# Mutations in a minibinder against a Serratia tail fiber assembly protein

The target was a tail fiber assembly protein from Serratia, possibly a single domain of it.

Target sequence: MNINKKTEDGSMIGPHLEETKANYYFSPSELVFLAGVMKKDYVIAGSWPKDAKPVLDAVYERYTANPPEGMLRGANENGEPCWIKAPPPTQEELSALASRKKDRCMQQAESVIAPLARAARLGIATEGEKTALMQWETYSVMVNRVDVCKAPDIDWPEVPSVA

Starting binder sequence: QSYQRFYDRFGPAEADRRARLAKAGRLSDENFIQFLREIKAIRDDYKAGKLSEREAQEQLEEAYEAWKRRSQ

Folding the sequences together gives this model.
């Protein structure tokens, strides 16, 4: 005998109470989680997935944490979240990652070189500054020569030691 | 990184942000509902193959940042 019924109109008790108590929902088709406190807004916007199912808090925490290496979130045949192998990156994705790294390395080199070069041109650079300048300018030249289209087979120049 | 991680940004963190904005009197239901419609449209375009994963992530980020600025 279920004793959680309390209203005179029993038609409002069961499903409504279960929906309002769930903290998190998972949509197997969208592979996303949704907070229960936002459900009203999603429904008004017309964007609450029809297949959203309540999940335990622990399930939410597990599958919204950083995935294990090489994995991403999927759904099993029961509509539950699970880890699946990530597809390998495309050549376009690999080249884009390399291009961003190249830009970052060039910006770092420019920021280090500028004050050292200024000290050298003014004739006030220390011997350590002259050595660092040569190392960073060499590094900058080598980074600029990187061909990002050869990703992931790129021999990145070693970042100079700051001494 | 992935489309899923950007879409997840609208879960419990957004529920907490909404509660803080409501307490401060800054939350507008119309702004948030418009934001939800925008991200649904981006998702639908992504699923239809009209957007790459990278393009969809960029558009989600733009929509989120615009909503944050409107909601400050």
């Amino acid at each position: 005998m279920n004793i959680n019924k309390k209203t005179e109109d029993g038609s409002m008790i069961g499903p409504h109470l279960e929906e309002t108590k769930a903290n998190y929902y998972f949509s197997p088709s969208e592979l996303v989680f949704l907070a229960g406190v936002m459900k009203k807004d999603y429904v008004i916007a017309g964007s609450w997935p029809k297949d959203a199912k309540p999940v335990l808090d622990a399930v939410y925490e597990r599958y919204t944490a950083n995935p294990p290496e090489g994995m991403l979130r999927g759904a099993n045949e029961n509509g539950e979240p699970c880890w699946i192998k990530a597809p390998p990156p495309t050549q376009e994705e690999l080249s884009a990652l390399a291009s961003r790294k190249k830009d970052r390395c060039m910006q770092q080199a420019e920021s280090v070189i500028a004050p050292l070069a200024r000290a050298a041109r003014l004739g006030i650079a220390t011997e350590g500054e002259k050595t660092a300048l040569m190392q960073w300018e060499t590094y900058s030249v080598m980074v600029n020569r990187v061909d990002v289209c050869k990703a992931p087979d790129i021999d990145w120049p070693e970042v100079p030691s700051v001494a | 990184q992935s489309y899923q991680r950007f879409y997840d940004r609208f879960g419990p963190a957004e529920a907490d942000r909404r509660a803080r904005l409501a307490k401060a009197g800054r939350l507008s239901d119309e702004n948030f509902i418009q934001f939800l419609r925008e991200i649904k449209a981006i998702r639908d375009d992504y699923k239809a193959g009209k957007l790459s994963e990278r393009e969809a992530q960029e558009q989600l980020e733009e929509a989120y940042e615009a909503w944050k600025r409107r909601s400050q």

All structures and changes in binding described here were computed predictions, not experimental observations.

## Helices 1 and 2 across the target surface

Design 1 made the binder mutations E14->L, A15->V and L36->F, and scored below the starting sequence, which remained the baseline. L14 and V15 both lay against target M38. The larger F36 still met target D41 and Y42 but exchanged A45 for M38, while binder I33 and R37 lost contacts with target A45 and I44, respectively.

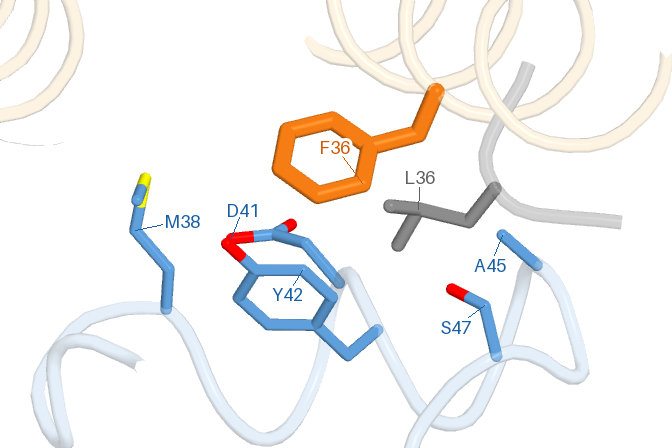
L36->F beside target M38, D41, Y42 and A45, with the old side chain gray, the new one orange and target residues blue. Each close-up shows one of several predicted models, with close polar atoms joined by dashes; the discussion ignores those that don't recur across predictions.

Design 2 combined Y7->T, I33->Y and L36->G and was predicted to weaken binding greatly. Binder Y7 had rested on target V32, I33 on I44 and A45, and L36 on D41, Y42 and A45. The variant could not be placed reliably, perhaps because threonine and glycine removed much of that nonpolar packing.

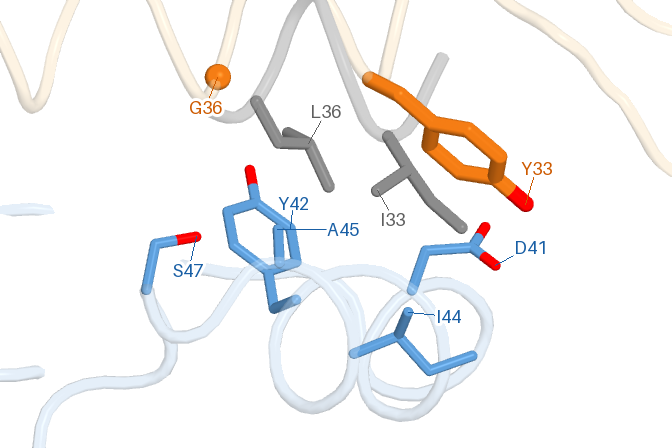
I33->Y and L36->G overlaid on the baseline pose, near target D41, Y42, I44 and A45.

With P12->I and K40->F, design 3 underperformed badly in silico. Binder P12 had only grazed target Y60, whereas K40 had lain along the target loop at G46 and S47. A rigid ring may suit that loop less than a flexible lysine, but no dependable complex emerged to show it.

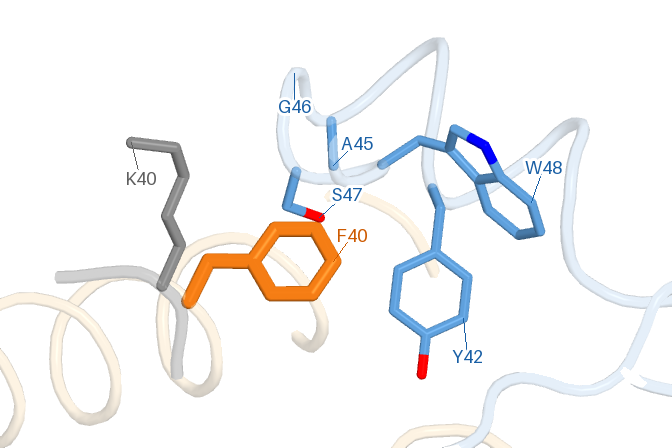
K40->F overlaid on the baseline pose, near target G46, S47 and W48.

D8->S and L36->Q, in design 4, were expected to reduce affinity sharply. The first removed the charge that paired with target R73, and the second put a polar amide where leucine had packed against target Y42 and A45. The new binding mode was uncertain.

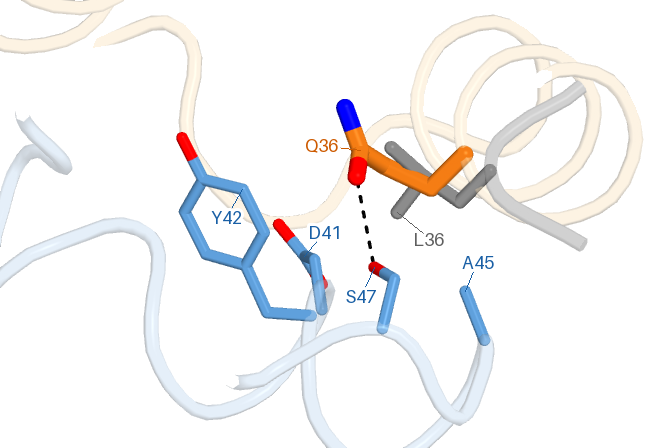
L36->Q with target D41, Y42, A45 and S47.

## Around target D41 and R73

Design 5 introduced R5->Q and D29->Y and was predicted to strengthen binding. Binder D29 had held a negative charge near target D41; Y29 instead hydrogen-bonded to D41 and packed against both it and I44. Q5 only brushed target N66 and P67, and binder D8 gained contact with target T64. Replacing repulsion with a hydrogen bond seemed the likeliest explanation, although neither mutation was tested alone. Both were carried forward as the new baseline.

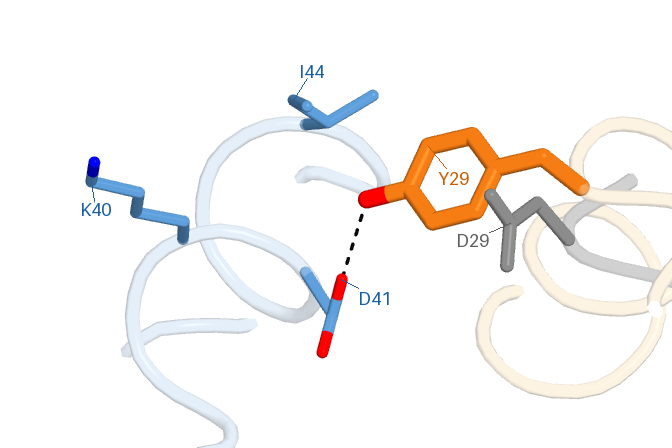
D29->Y with target K40, D41 and I44.

Design 6, carrying D8->E, A15->L and R18->E, scored below this baseline. Although still acidic, E8 lost the salt bridge to target R73, and the charge reversal at binder position 18 removed the one to target D41. L15 stayed on target M38. The binder shifted, bringing its P12 against target Y24, F33 and L34 but giving up some packing on M38, D41 and I44.

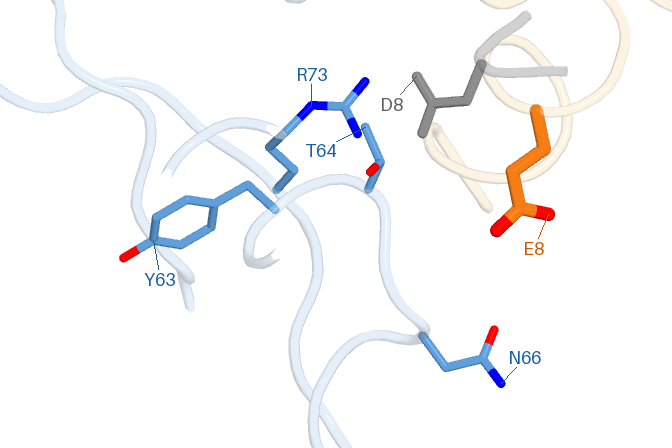
D8->E with target Y63, T64, N66 and R73.

R18->M, Y29->M and L36->M together, in design 7, were predicted to be very harmful. No reliable pose was found. Methionine could supply neither the salt bridge of binder R18 nor the hydrogen bond of Y29, which plausibly left target D41 without polar partners.

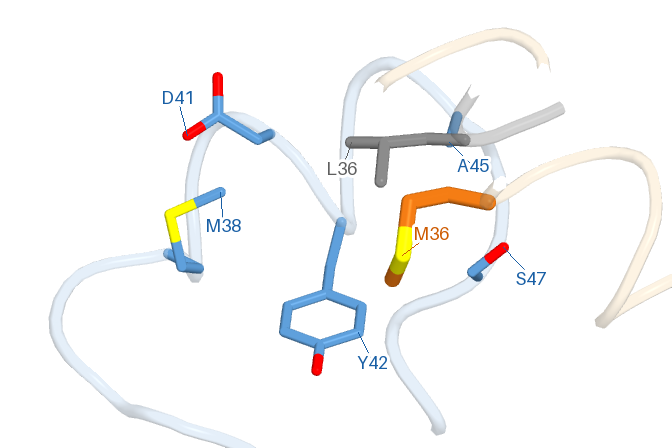
L36->M with target M38, D41, Y42 and A45.

Design 8 paired F10->G with R18->L and scored far below the baseline. Unlike arginine, L18 did not engage target D41. Binder E14 and Y29 also came away from target M38 and I44, respectively, although binder D16 reached M38. Position 10 had no stable target contact before or after, but glycine there may have loosened helix 1.

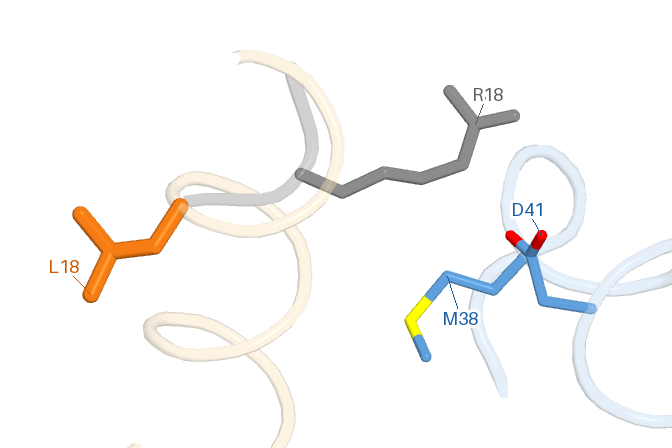
R18->L with target M38 and D41.

In design 9, D8->I and I33->M were expected to reduce affinity substantially. Isoleucine could not form a salt bridge with target R73, and flexible methionine may have fitted target D41, I44 and A45 less snugly than binder I33 had. The modelled complex was too uncertain to assess either idea.

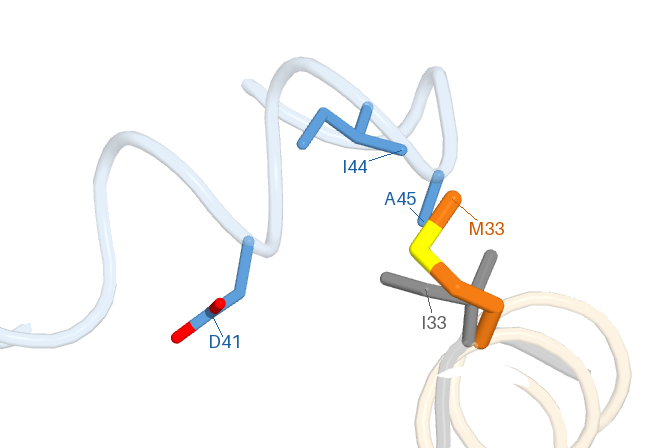
I33->M overlaid on the baseline pose, near target D41, I44 and A45.

Design 10, with D8->H and R37->Y, underperformed by a wide margin in silico and had no well-defined placement. It gave up both the acid facing target R73 and the arginine that had hydrogen-bonded to the backbone of target I44 and A45. Either loss could have mattered.

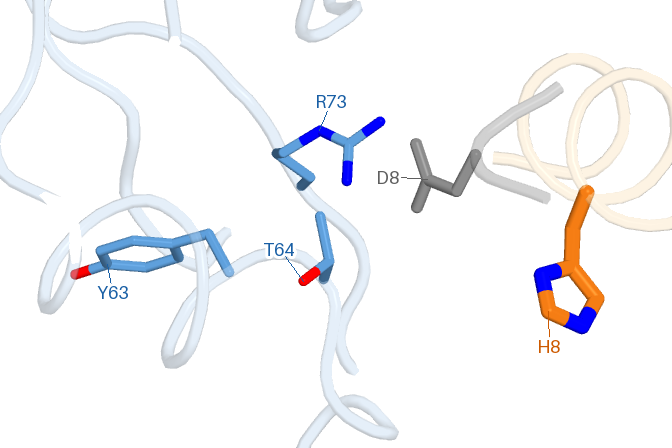
D8->H overlaid on the baseline pose, near target Y63, T64 and R73.

## Helix 2 along target D41 to S47

Y29->H and R37->F, in design 11, were predicted to weaken binding markedly. H29 kept the hydrogen bond to target D41 but no longer reached I44, and F37 touched target A45 without arginine's bonds to the backbone. As the pose moved, binder R18 lost its salt bridge, E14 and I33 lost packing, and E53 approached the like charge of target E93.

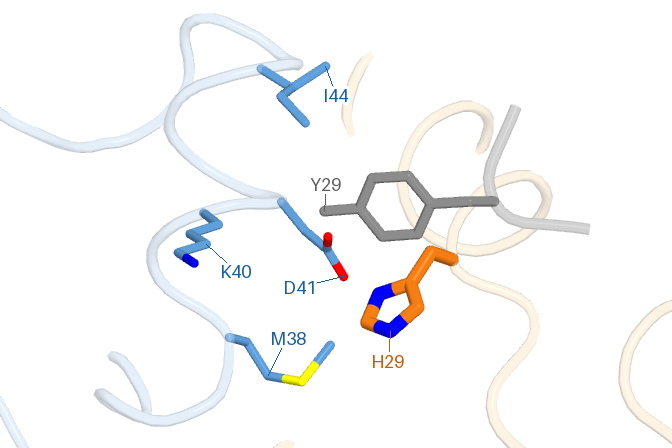
Y29->H with target M38, K40, D41 and I44.

Design 12 combined R18->L with K40->Y and scored far below the baseline. Its contacts could not be established, but it again lacked the positive partner for target D41, and it put a ring at the position facing target G46 and S47.

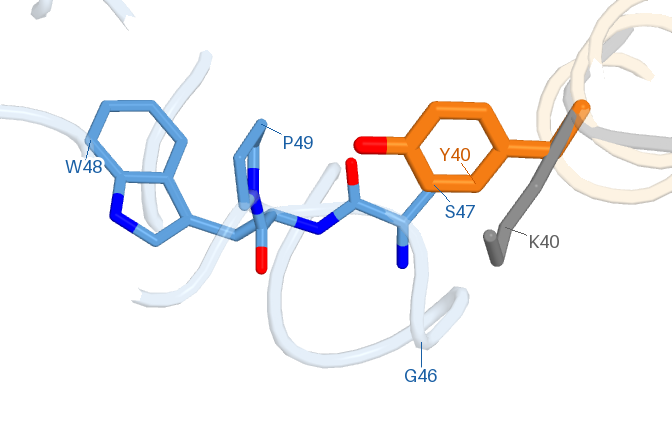
K40->Y overlaid on the baseline pose, near target G46, S47, W48 and P49.

I33->L and A56->Y, in design 13, were predicted to be strongly harmful, and no trustworthy pose resulted. Leucine's different branching may have fitted poorly against target I44 and A45. Alternatively, tyrosine may have disturbed the binder's own fold at A56, a helix 3 residue with no lasting target contact.

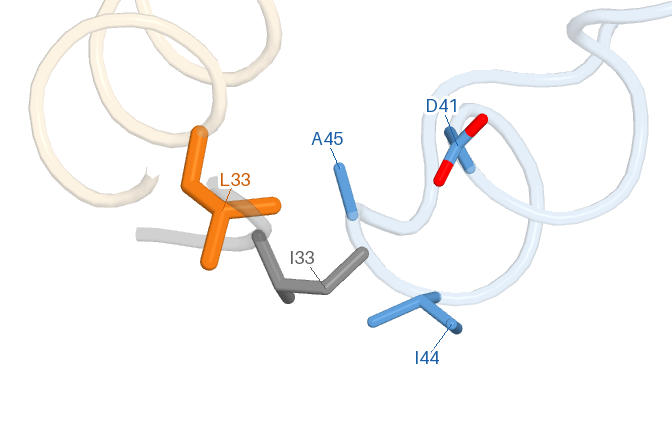
I33->L with target D41, I44 and A45.

## Target E30 and the binder's supporting positions

Design 14 carried K40->Y and R43->K and was expected to reduce affinity greatly. Binder R43 had formed a salt bridge with target E30, which the shorter lysine might not have preserved. No secure placement was obtained, as in the earlier designs with an aromatic residue at binder position 40.

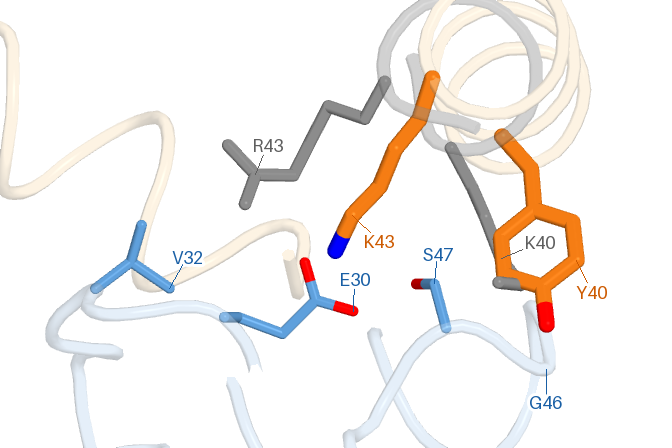
K40->Y and R43->K overlaid on the baseline pose, near target E30, V32, G46 and S47.

With F32->Y, R37->F and R43->V, design 15 underperformed severely in silico, and its pose was unresolved. The mutations added a hydroxyl to the ring that had lain on target M38 and D41, and removed the arginines that had bonded to the target backbone and to E30. Their effects could not be separated.

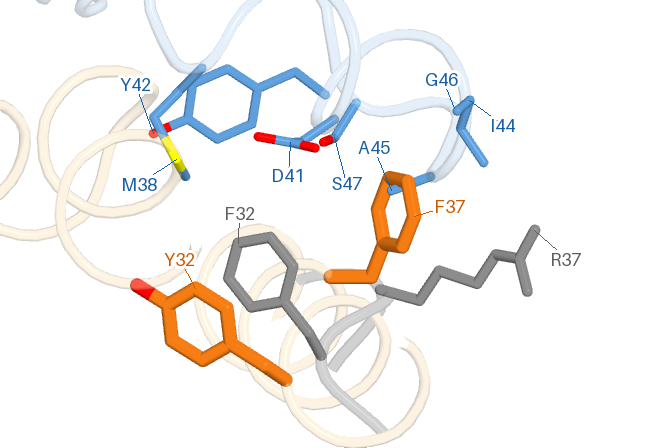
F32->Y and R37->F overlaid on the baseline pose, near target M38, D41, I44 and A45.

Design 16 introduced P12->I, D16->H and K47->R and outperformed the baseline in silico. I12 only skimmed target Y60, as proline had, and position 16 still made no consistent contact. R47 lay against target E30 without lysine's salt bridge, and binder E53 drew near target E93. These contacts did not explain the gain. The result did suggest that K40->F, more than P12->I, had hurt design 3. All three mutations entered the baseline.

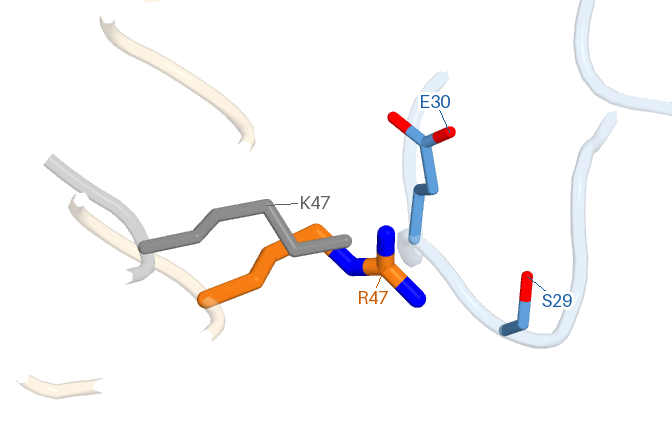
K47->R with target S29 and E30.

F10->G, N31->D and W67->Y, in design 17, were predicted to weaken binding severely. None of these positions steadily touched the target before or after, yet the binder shifted. Its Q5 lost a hydrogen bond to target N66 and its E14 lost target M38 and Y42, although its D8 gained a bond to the backbone of target F33. An indirect effect through the binder's fold was plausible.

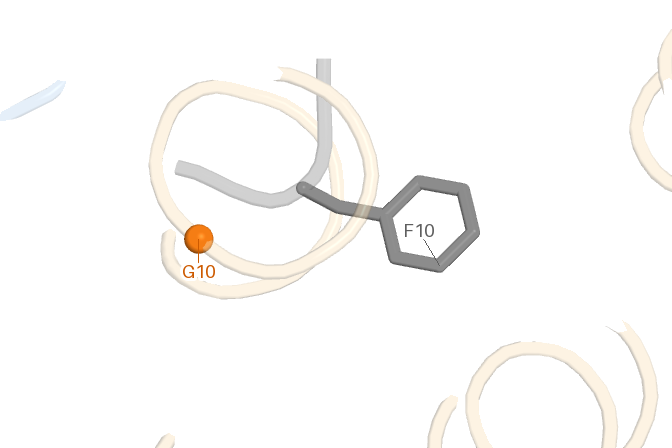
F10->G with the old binder overlaid on the new pose and no target residue near enough to draw.

## The whole interface

Design 16 was the best overall and scored far above the start in silico. It carried R5->Q, P12->I, D16->H, D29->Y and K47->R, and its interface was predicted with confidence.

Final binder sequence: QSYQQFYDRFGIAEAHRRARLAKAGRLSYENFIQFLREIKAIRDDYRAGKLSEREAQEQLEEAYEAWKRRSQ

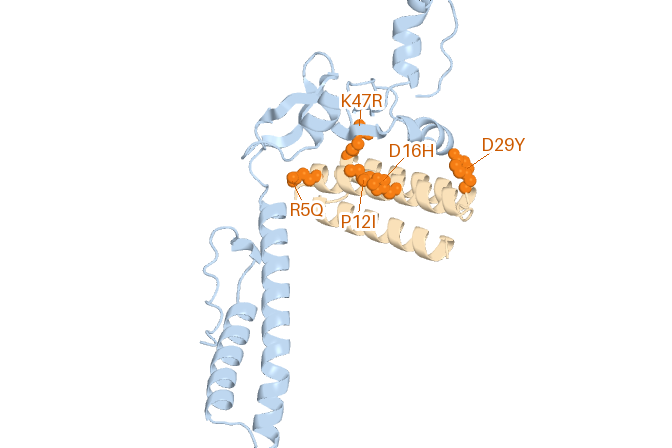
The final complex, with the target pale blue, the binder pale orange and side chains that differ from the start as orange spheres.

The predictions favored a binder that covered the target helix from M38 to A45 with nonpolar side chains, here F32, I33 and L36, while giving target D41 polar partners: a positive R18 and a tyrosine instead of an acid at position 29. Around this center, binder D8 paired with target R73, R43 with target E30, and E14 met target M38 and Y42. Binder Y7 covered target V32, and the long basic side chains R37, K40 and R47 lay against target A45, S47 and E30, respectively.

The predictions disfavored designs that replaced binder D8, R18, I33, L36 or R43, even conservatively, placed aromatic rings at positions 37 or 40, or put glycine at position 10 in helix 1. Because every design combined mutations, these preferences for individual positions remained inferences.